Researcher: The target is a DUF4176 domain-containing protein from Listeria grayi.

Target sequence: MLTKDALPIGSIVYLKKSLKKIMITGRLIIDSEKEEQVVFDYSGCEYPKGVVDETILAFNQEDITDVRYRGYSDDDEEELIKRMMEWQEEELGLKQQEEASELEL

Starting binder: QYSVEGWTIYPIRLGNVYQFIFEKVDTGFIINVLIRQDKDEKDSFEEVLKKGIKIFKKKVLKQ

Modelled complex:
């Protein structure tokens, strides 16, 4: 789940179980391969190759083992982070309502 | 130009992966839908786009 410390686009990280550097290319990723359309925190590609084929990865904050470079951030990025966090909280709240409704009879 | 209910859609195809970037027109908010297909799937771009919009409507617009 993204927080106010979310990594900007262009950040370079290492993930669990991989020796490859990954550059973050997007946030809030709905991956259709999962039965429930799972939402991932980040998408990324191999650094320094970039986006060169179907090797776009989707992963979460907890999959990151090291941050090699934190990307550029300004007021525009901070505003976008707020909107992403708001969307995640709305999604979490609706999921909790849906679960409560399923317990009614 | 592709759009749905106040969002602009930017399609990117990378082999058998489609990335649809949905941007909310009034705020610039971004959500992405990734659709991964097997190499032998023959869906047209239009068919994949319809699938992406369906997922977006369900997951983001709660329809």
């Amino acid at each position: 789940m993204l927080t106010k410390d979310a990594l900007p686009i262009g950040s370079i990280v290492y993930l669990k179980k991989s020796l490859k550097k990954i550059m973050i290319t997007g946030r809030l990723i709905i991956d259709s391969e999962k039965e429930e359309q799972v939402v991932f925190d980040y998408s990324g590609c191999e650094y320094p190759k970039g986006v060169v084929d179907e090797t776009i990865l989707a992963f979460n904050q907890e999959d990151i083992t090291d941050v090699r470079y934190r990307g550029y951030s300004d007021d525009d990025e901070e505003e976008l982070i707020k909107r992403m966090m708001e969307w995640q909280e709305e999604e979490l709240g609706l999921k909790q309502q849906e679960e409560a409704s399923e317990l009614e009879l | 130009q592709y759009s749905v209910e106040g969002w602009t859609i930017y399609p990117i195809r990378l082999g058998n992966v489609y990335q649809f970037i949905f941007e909310k027109v009034d705020t610039g908010f971004i959500i992405n839908v990734l659709i991964r297909q097997d190499k032998d799937e023959k869906d047209s771009f239009e068919e994949v786009l319809k699938k992406g919009i369906k997922i977006f409507k369900k997951k983001v617009l709660k329809q």

Modeller: Every structure and binding verdict here comes from computation rather than measurement.

Researcher: The first step makes Phe29Tyr and Asn32Leu in the binder. Phe29 rests against target Leu28, Arg83, Met84 and Trp87, and Asn32 hydrogen-bonds to the backbone of target Arg27. Can the pair be regarded as beneficial?

Modeller: No, it is predicted to be highly detrimental. Tyr29 loses target Leu28 and Met84, perhaps because its hydroxyl suits that greasy patch poorly. Leu32 loses the Arg27 bond but keeps its backbone pairing with the target strand.

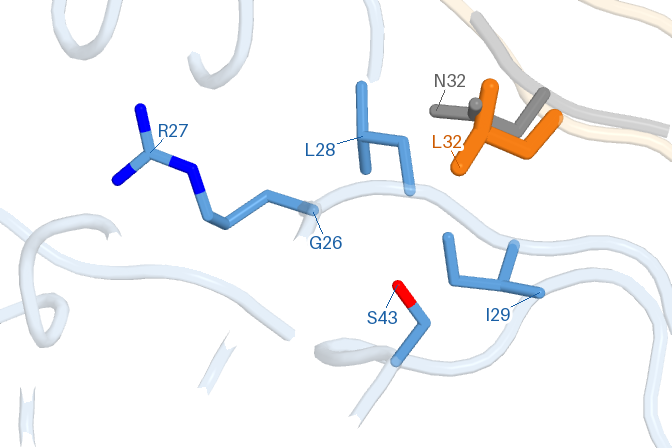
Asn32Leu near target Arg27, Leu28 and Ile29, with the old side chain gray, the new one orange and target residues blue. Dashes in these pictures mark polar contacts in a single prediction; the text goes by what most predictions agree on, which may be fewer bonds.

Researcher: Next are Asn16Arg and Gly28Thr. Asn16 leans on target Glu54, and Gly28 grazes target Leu80. How do they compare with the parent sequence?

Modeller: They probably underperform it by far. The modelled binder shifts, both new residues make only glancing contact, and its Phe29 leaves target Leu28 and Met84. Threonine may fit poorly in glycine's place, though neither mutation is tested alone.

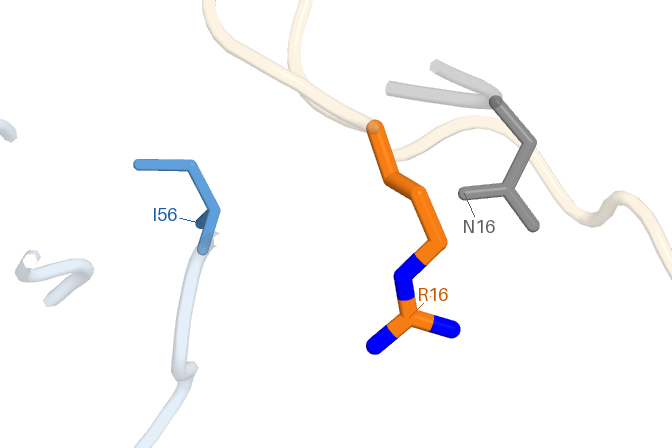
Asn16Arg near target Ile56, with the old binder overlaid on the new pose.

Researcher: Do Arg36Lys and Ile55Lys make the binder stickier? Arg36 forms salt bridges with target Asp31 and Glu33 and bonds to the backbone of target Ile56. Ile55 touches target Gln37.

Modeller: No, it is expected to be much less sticky, and no reliable bound arrangement emerges. Lysine offers fewer hydrogen-bonding groups than arginine and less nonpolar bulk than isoleucine, so either could matter.

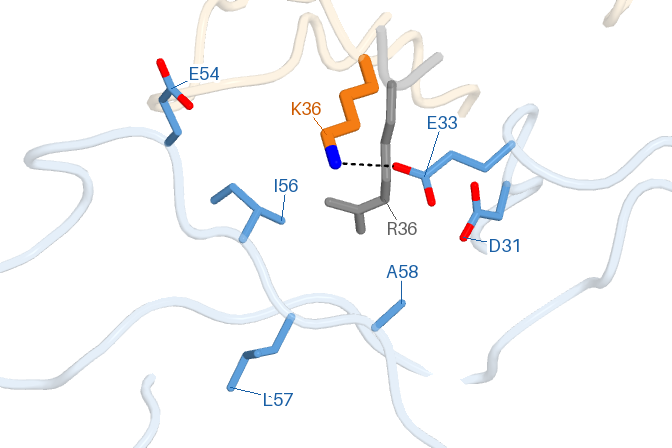
Arg36Lys near target Asp31, Glu33 and Ile56.

Researcher: Val33 sits against target Ile30, as does Lys59, which also pairs with target Glu91. Are Val33Ser and Lys59Glu beneficial?

Modeller: No, they are predicted to be very harmful, leaving the binder's placement uncertain. Serine presumably weakens nonpolar packing, while glutamate would bring a negative charge toward target Glu91.

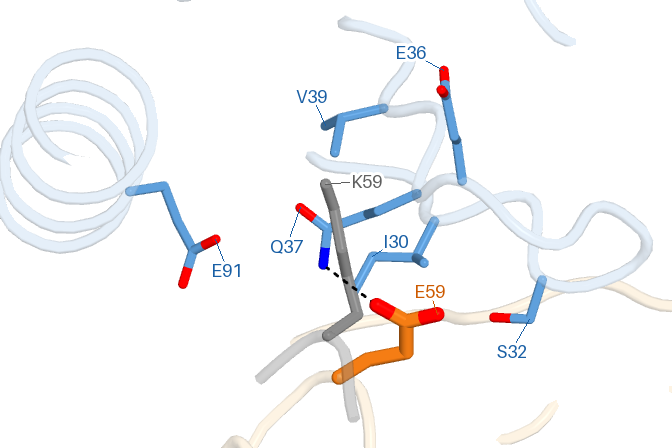
Lys59Glu near target Ile30, Gln37 and Glu91.

Researcher: How do Leu14Asn and Val17Ile compare with the parent sequence? Leu14 contacts target Val51 and Ile56, and Val17 contacts target Glu54.

Modeller: They probably match it, so the parent stays. On the target's loop, Asn14 keeps Val51 and bonds to the backbone of Val52, while Ile17 keeps Glu54 and takes over Ile56. The modelled gains and losses may cancel.

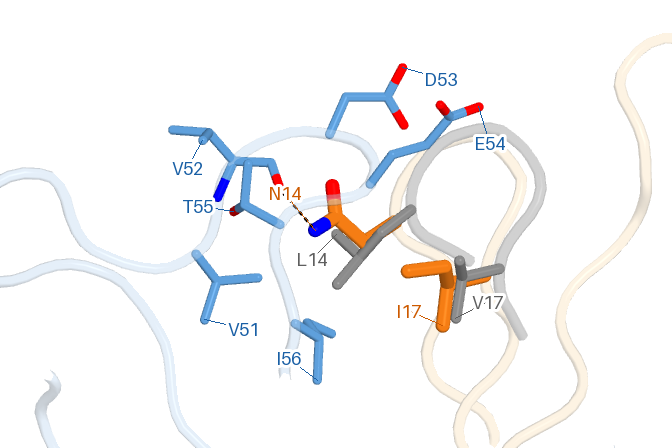
Leu14Asn and Val17Ile near target Val51, Val52, Glu54 and Ile56.

Researcher: Do Asn32Glu and Val60Leu add stickiness? Asn32 has its bond to target Arg27, and Val60, in the binder's helix, brushes target Ile30 and Trp87.

Modeller: No, the prediction is less sticky. Glu32 keeps the strand pairing without the Arg27 bond, and Leu60 settles against target Trp87. Binder Ile31 and Ile55 lose target Ile30 and Gln37 respectively, so the larger leucine may disturb nearby packing.

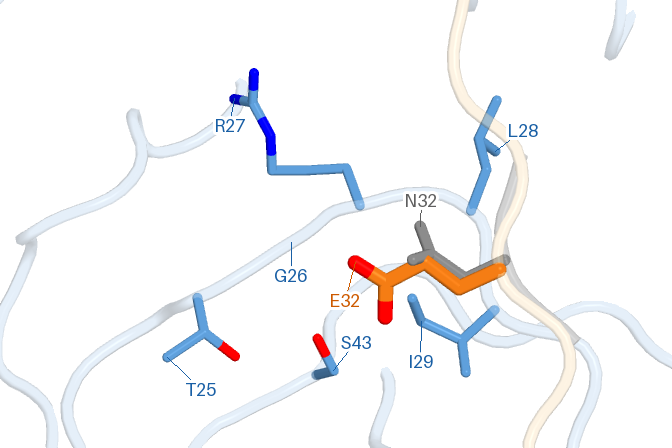
Asn32Glu near target Arg27, Leu28 and Ile29.

Researcher: Gly28 lies just within reach of target Leu80. Leu34 covers target Ile29 and pairs through its backbone with target Ile30 and Ser32. Would Gly28Tyr and Leu34Phe help?

Modeller: No, the predicted harm is large, with no dependable pose. Two new rings might crowd the binder's pairing strand, but there are no contacts to confirm that.

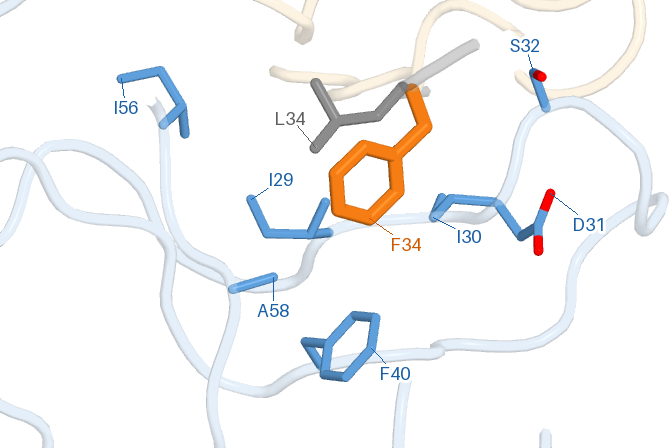
Leu34Phe near target Ile29, Asp31 and Ile56.

Researcher: Val33Ala and Leu34Trp change the residues lying on target Ile30 and Ile29 respectively. How do they compare?

Modeller: They probably underperform the parent sequence. Ala33 still meets target Ile30, and Trp34 additionally reaches target Ser43, Ile56, Leu57 and Ala58. However, binder Arg36 loses target Asp31 and its bond to Ile56, suggesting that the ring gains contact at a neighbour's expense.

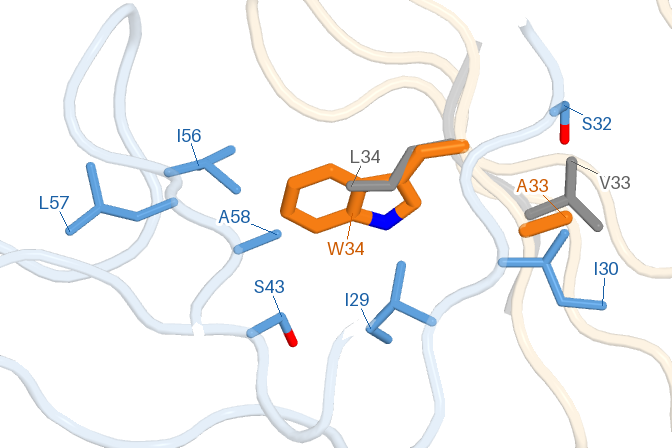
Leu34Trp and Val33Ala near target Ile29, Ile30, Ile56 and Ala58.

Researcher: Arg36Lys returns with Lys58Leu. Arg36 links target Asp31, Glu33 and Ile56, while Lys58 only skims target Gln37. Is this stickier?

Modeller: No, less sticky in the prediction. Lys36 retains only target Glu33, and Leu58 has no lasting partner. Arginine's branched tip can probably serve several partners where lysine's single amine cannot.

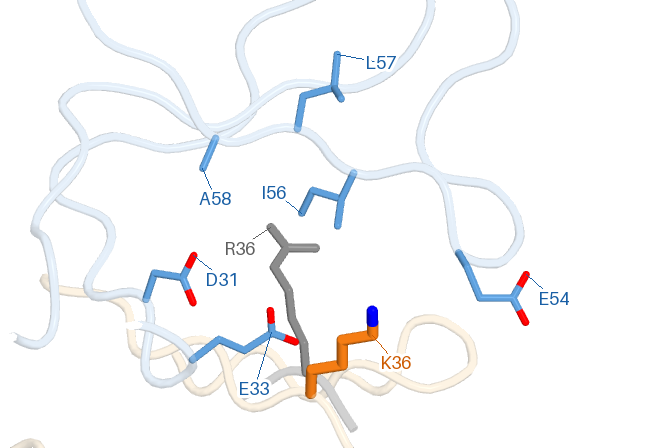
Arg36Lys near target Asp31, Glu33 and Ile56.

Researcher: Are Ile31Trp and Leu34Asn beneficial? Ile31 nestles against target Ile30 and Trp87, and Leu34 lies on target Ile29.

Modeller: No, they are computed to be strongly detrimental. The binder shifts, and Trp31 takes target Met84 and Trp87, which binder Phe29 loses. Asn34 bonds to target Arg27 but no longer pairs with Ser32. The bulky tryptophan may pull the strands out of alignment.

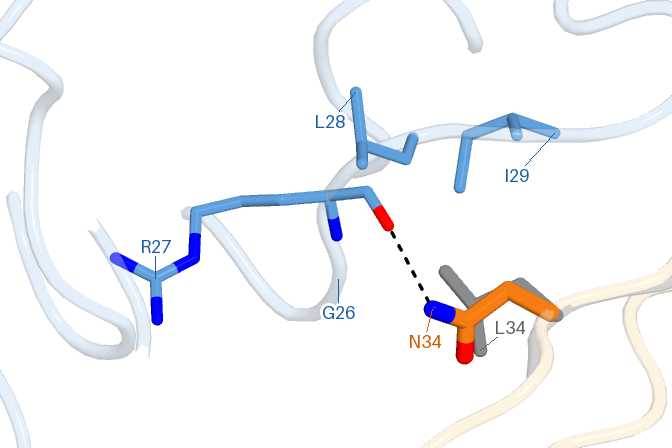
Leu34Asn near target Arg27 and Ile29, with the old binder overlaid on the new pose.

Researcher: Now Ile35Val accompanies Lys59Glu. Ile35 hardly meets target Ser32, and Lys59 has its salt bridge to target Glu91. How does this compare?

Modeller: It probably underperforms the parent sequence. Val35 stays marginal. Glu59 touches target Ile30 and Gln37 but sits near Glu91, so repulsion is the likeliest explanation.

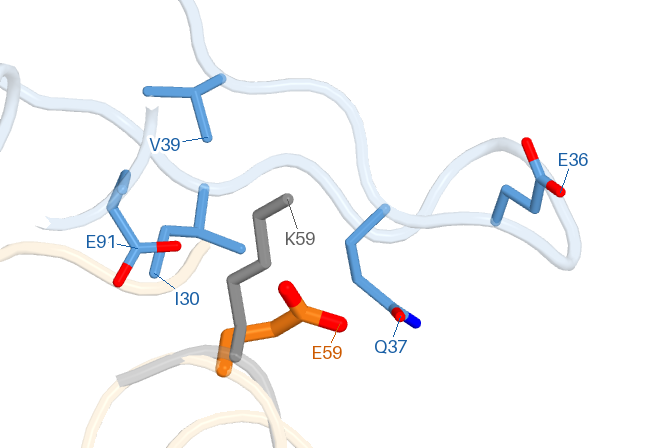
Lys59Glu near target Ile30, Gln37 and Glu91.

Researcher: What about Asn16Arg with Asn32Glu, replacing the asparagines that touch target Glu54 and Arg27 respectively? Stickier?

Modeller: Yes, it is predicted to be stickier, and it becomes the parent sequence. Arg16 gains a salt bridge and a backbone hydrogen bond with target Glu54, plausibly suiting that acidic loop. Glu32 preserves the strand pairing. Both appeared earlier in weaker designs, so their partners there may have been responsible, or these two may work best together.

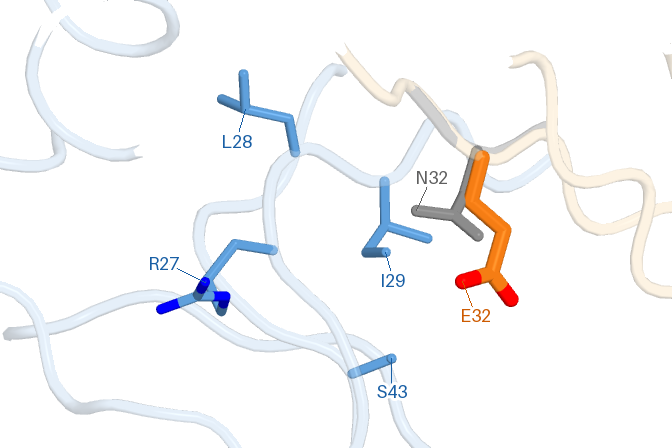
Asn32Glu near target Arg27, Leu28, Ile29 and Ser43.

Researcher: In this parent, Phe29 occupies the patch around target Met84 and Trp87, and Leu34 touches target Ile29, Asp31 and Ile56. Can Phe29Met and Leu34Ile be regarded as beneficial?

Modeller: Yes, they are predicted to help, and both carry forward. Met29 keeps target Arg83, Met84 and Trp87, while Ile34 keeps target Ile29 and the backbone bonds. Neither adds contacts, so the gain is not readily explained. Methionine's flexibility and isoleucine's preference for strands may contribute.

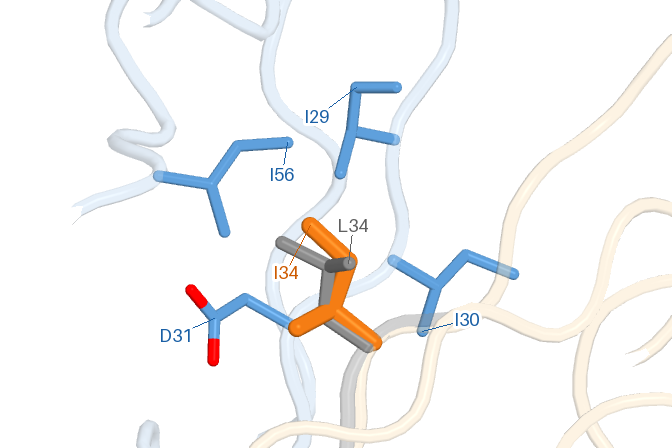
Leu34Ile near target Ile29, Asp31 and Ile56.

Researcher: How do Ile35Val and Lys54Arg compare? Ile35 grazes target Ser32, and Lys54 has no consistent target partner.

Modeller: They probably outperform the parent sequence, and they replace it. Val35 changes little locally, but Arg54 forms a salt bridge with target Glu36. Binder Ile55 also reaches that glutamate, and Lys59 gains target Gln37 and Val39. The arginine may draw the helix toward this loop, though its effect is not isolated.

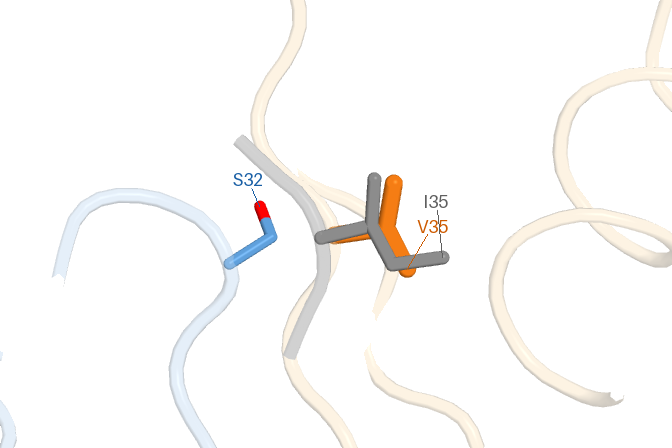
Ile35Val near target Ser32.

Researcher: Do Glu32His and Lys59Asn make it stickier? Glu32 pairs with the target strand, while Lys59 contacts target Ile30, Gln37, Val39 and Glu91.

Modeller: No, it is expected to be about equally sticky, so neither is kept. His32 preserves the pairing and adds target Gly26, while Asn59 retains only target Ile30. The Glu91 salt bridge seems dispensable here, unless histidine compensates.

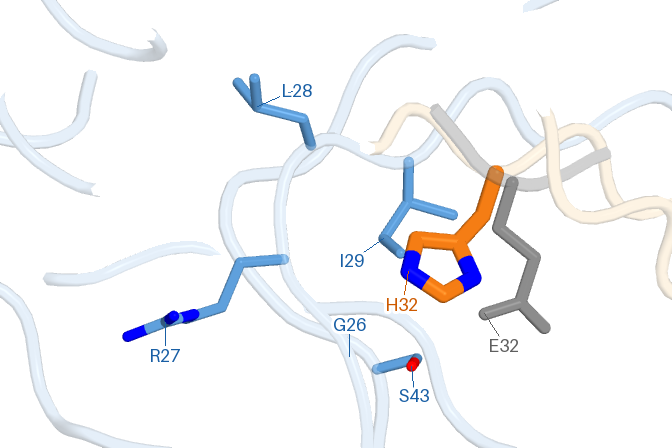
Glu32His near target Gly26, Leu28 and Ile29.

Researcher: Gln19 brushes target Val51 and Ile56, and Ile31 now rests on target Leu28 and Trp87. Are Gln19Leu and Ile31Lys beneficial?

Modeller: No, the predicted loss is large. Leu19 remains peripheral and Lys31 keeps only target Trp87. Binder Glu32 loses its backbone bond to target Leu28, and Arg54 its salt bridge. A charge in this nonpolar patch probably unsettles the interface.

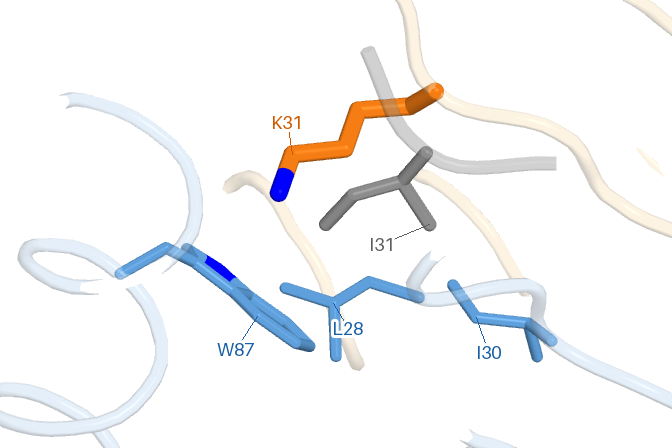
Ile31Lys near target Leu28, Ile30 and Trp87.

Researcher: How do Met29Lys and Arg54Leu compare? In the current parent, Met29 meets target Leu28, Arg83, Met84 and Trp87, and Arg54 pairs with target Glu36.

Modeller: They probably fall far short, and no trustworthy complex is predicted. Lysine would put a charge into a largely oily site, and leucine cannot form the salt bridge. Either could be responsible.

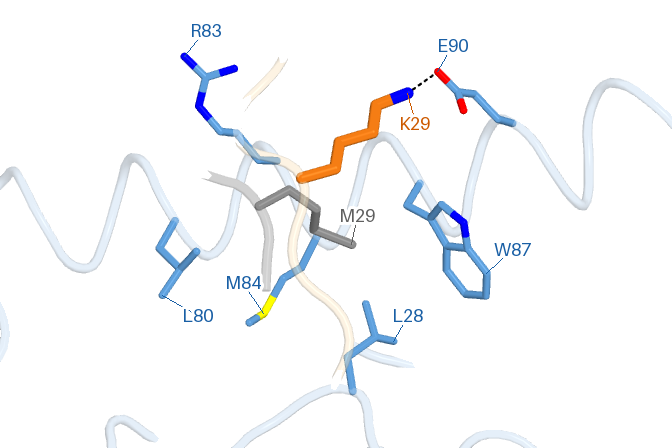
Met29Lys near target Leu28, Arg83, Met84 and Trp87.

Researcher: Binder Ile30 lightly touches target Arg27, Leu28, Leu80 and Met84, and Ile55 lies against target Ile30 and Glu36. Do Ile30Gln and Ile55Asn add stickiness?

Modeller: No, the design is predicted to be far less sticky. Gln30 loses target Leu80 and Met84, Asn55 trades its partners for target Ser32, and binder Arg36 loses its salt bridge with target Glu33. Polar replacements probably weaken the nonpolar packing around the paired strands.

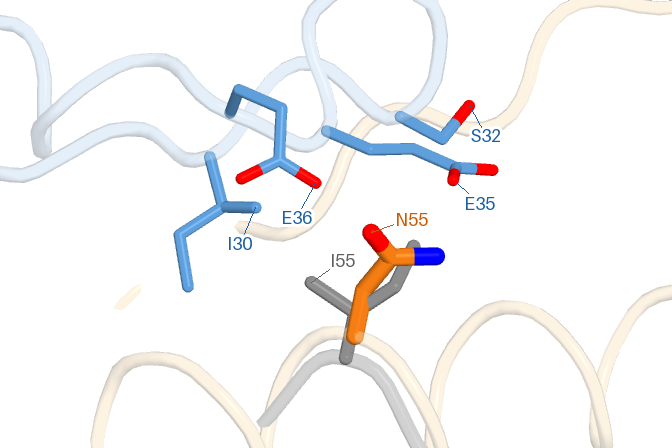
Ile55Asn near target Ile30, Ser32 and Glu36.

Researcher: Leu14 touches target Val51, and Met29 lies in the patch around target Met84 and Trp87. Can Leu14Val and Met29Arg be regarded as beneficial?

Modeller: No, they are predicted to be severely detrimental. Val14 adds target Val52 and Asp53. Arg29 finds a salt bridge with target Glu90 but gives up Leu28 and Met84, as tyrosine did. The new ion pair apparently cannot replace that nonpolar contact.

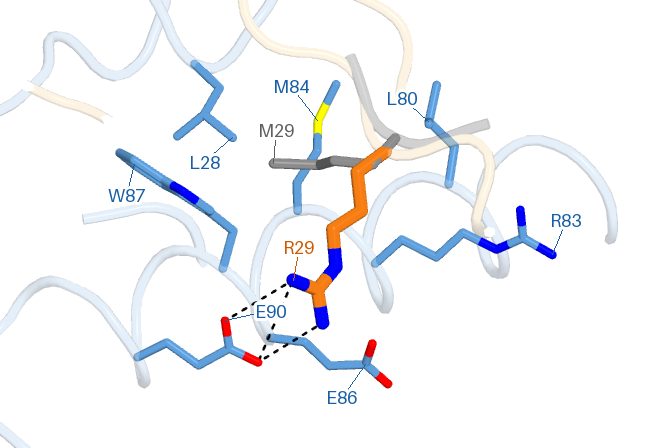
Met29Arg near target Met84, Trp87 and Glu90.

Researcher: Which design comes out best overall?

Modeller: The one carrying Asn16Arg, Phe29Met, Asn32Glu, Leu34Ile, Ile35Val and Lys54Arg. It is predicted to bind far better than the starting binder, with a confidently modelled interface.

Final binder: QYSVEGWTIYPIRLGRVYQFIFEKVDTGMIIEVIVRQDKDEKDSFEEVLKKGIRIFKKKVLKQ

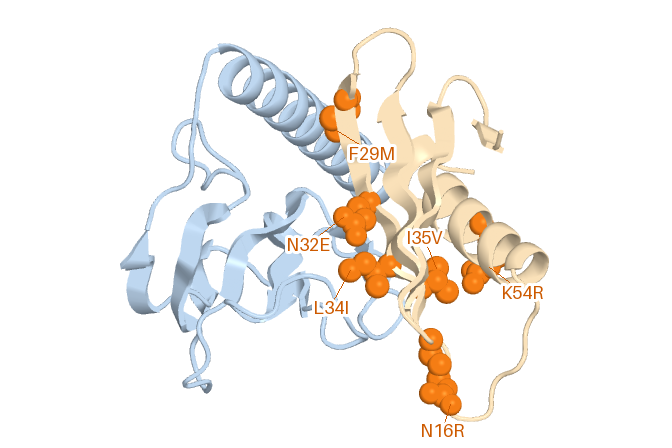
The final complex, with the target pale blue, the binder pale orange and side chains that differ from the start as orange spheres.

Researcher: What does this target want from a binder?

Modeller: The predictions favor a strand whose positions 32 and 34 pair through their backbones with target Leu28, Ile30 and Ser32. The side chain at 32 appears flexible in identity, while 34 suits isoleucine or leucine. They also favor nonpolar residues around that strand: methionine or phenylalanine at 29 against target Met84 and Trp87, isoleucine at 30, 31 and 55, and valine at 33. At the edges, they favor arginines facing the target's acidic loops, with 16 on Glu54, 36 on Asp31 and Glu33, and 54 on Glu36.

The mutations all come in pairs, so individual blame is uncertain. Still, the predictions argue against polar or charged side chains at those nonpolar positions, replacing Gly28, large rings at 31 or 34, lysine at 36, and an acid at 59 facing target Glu91.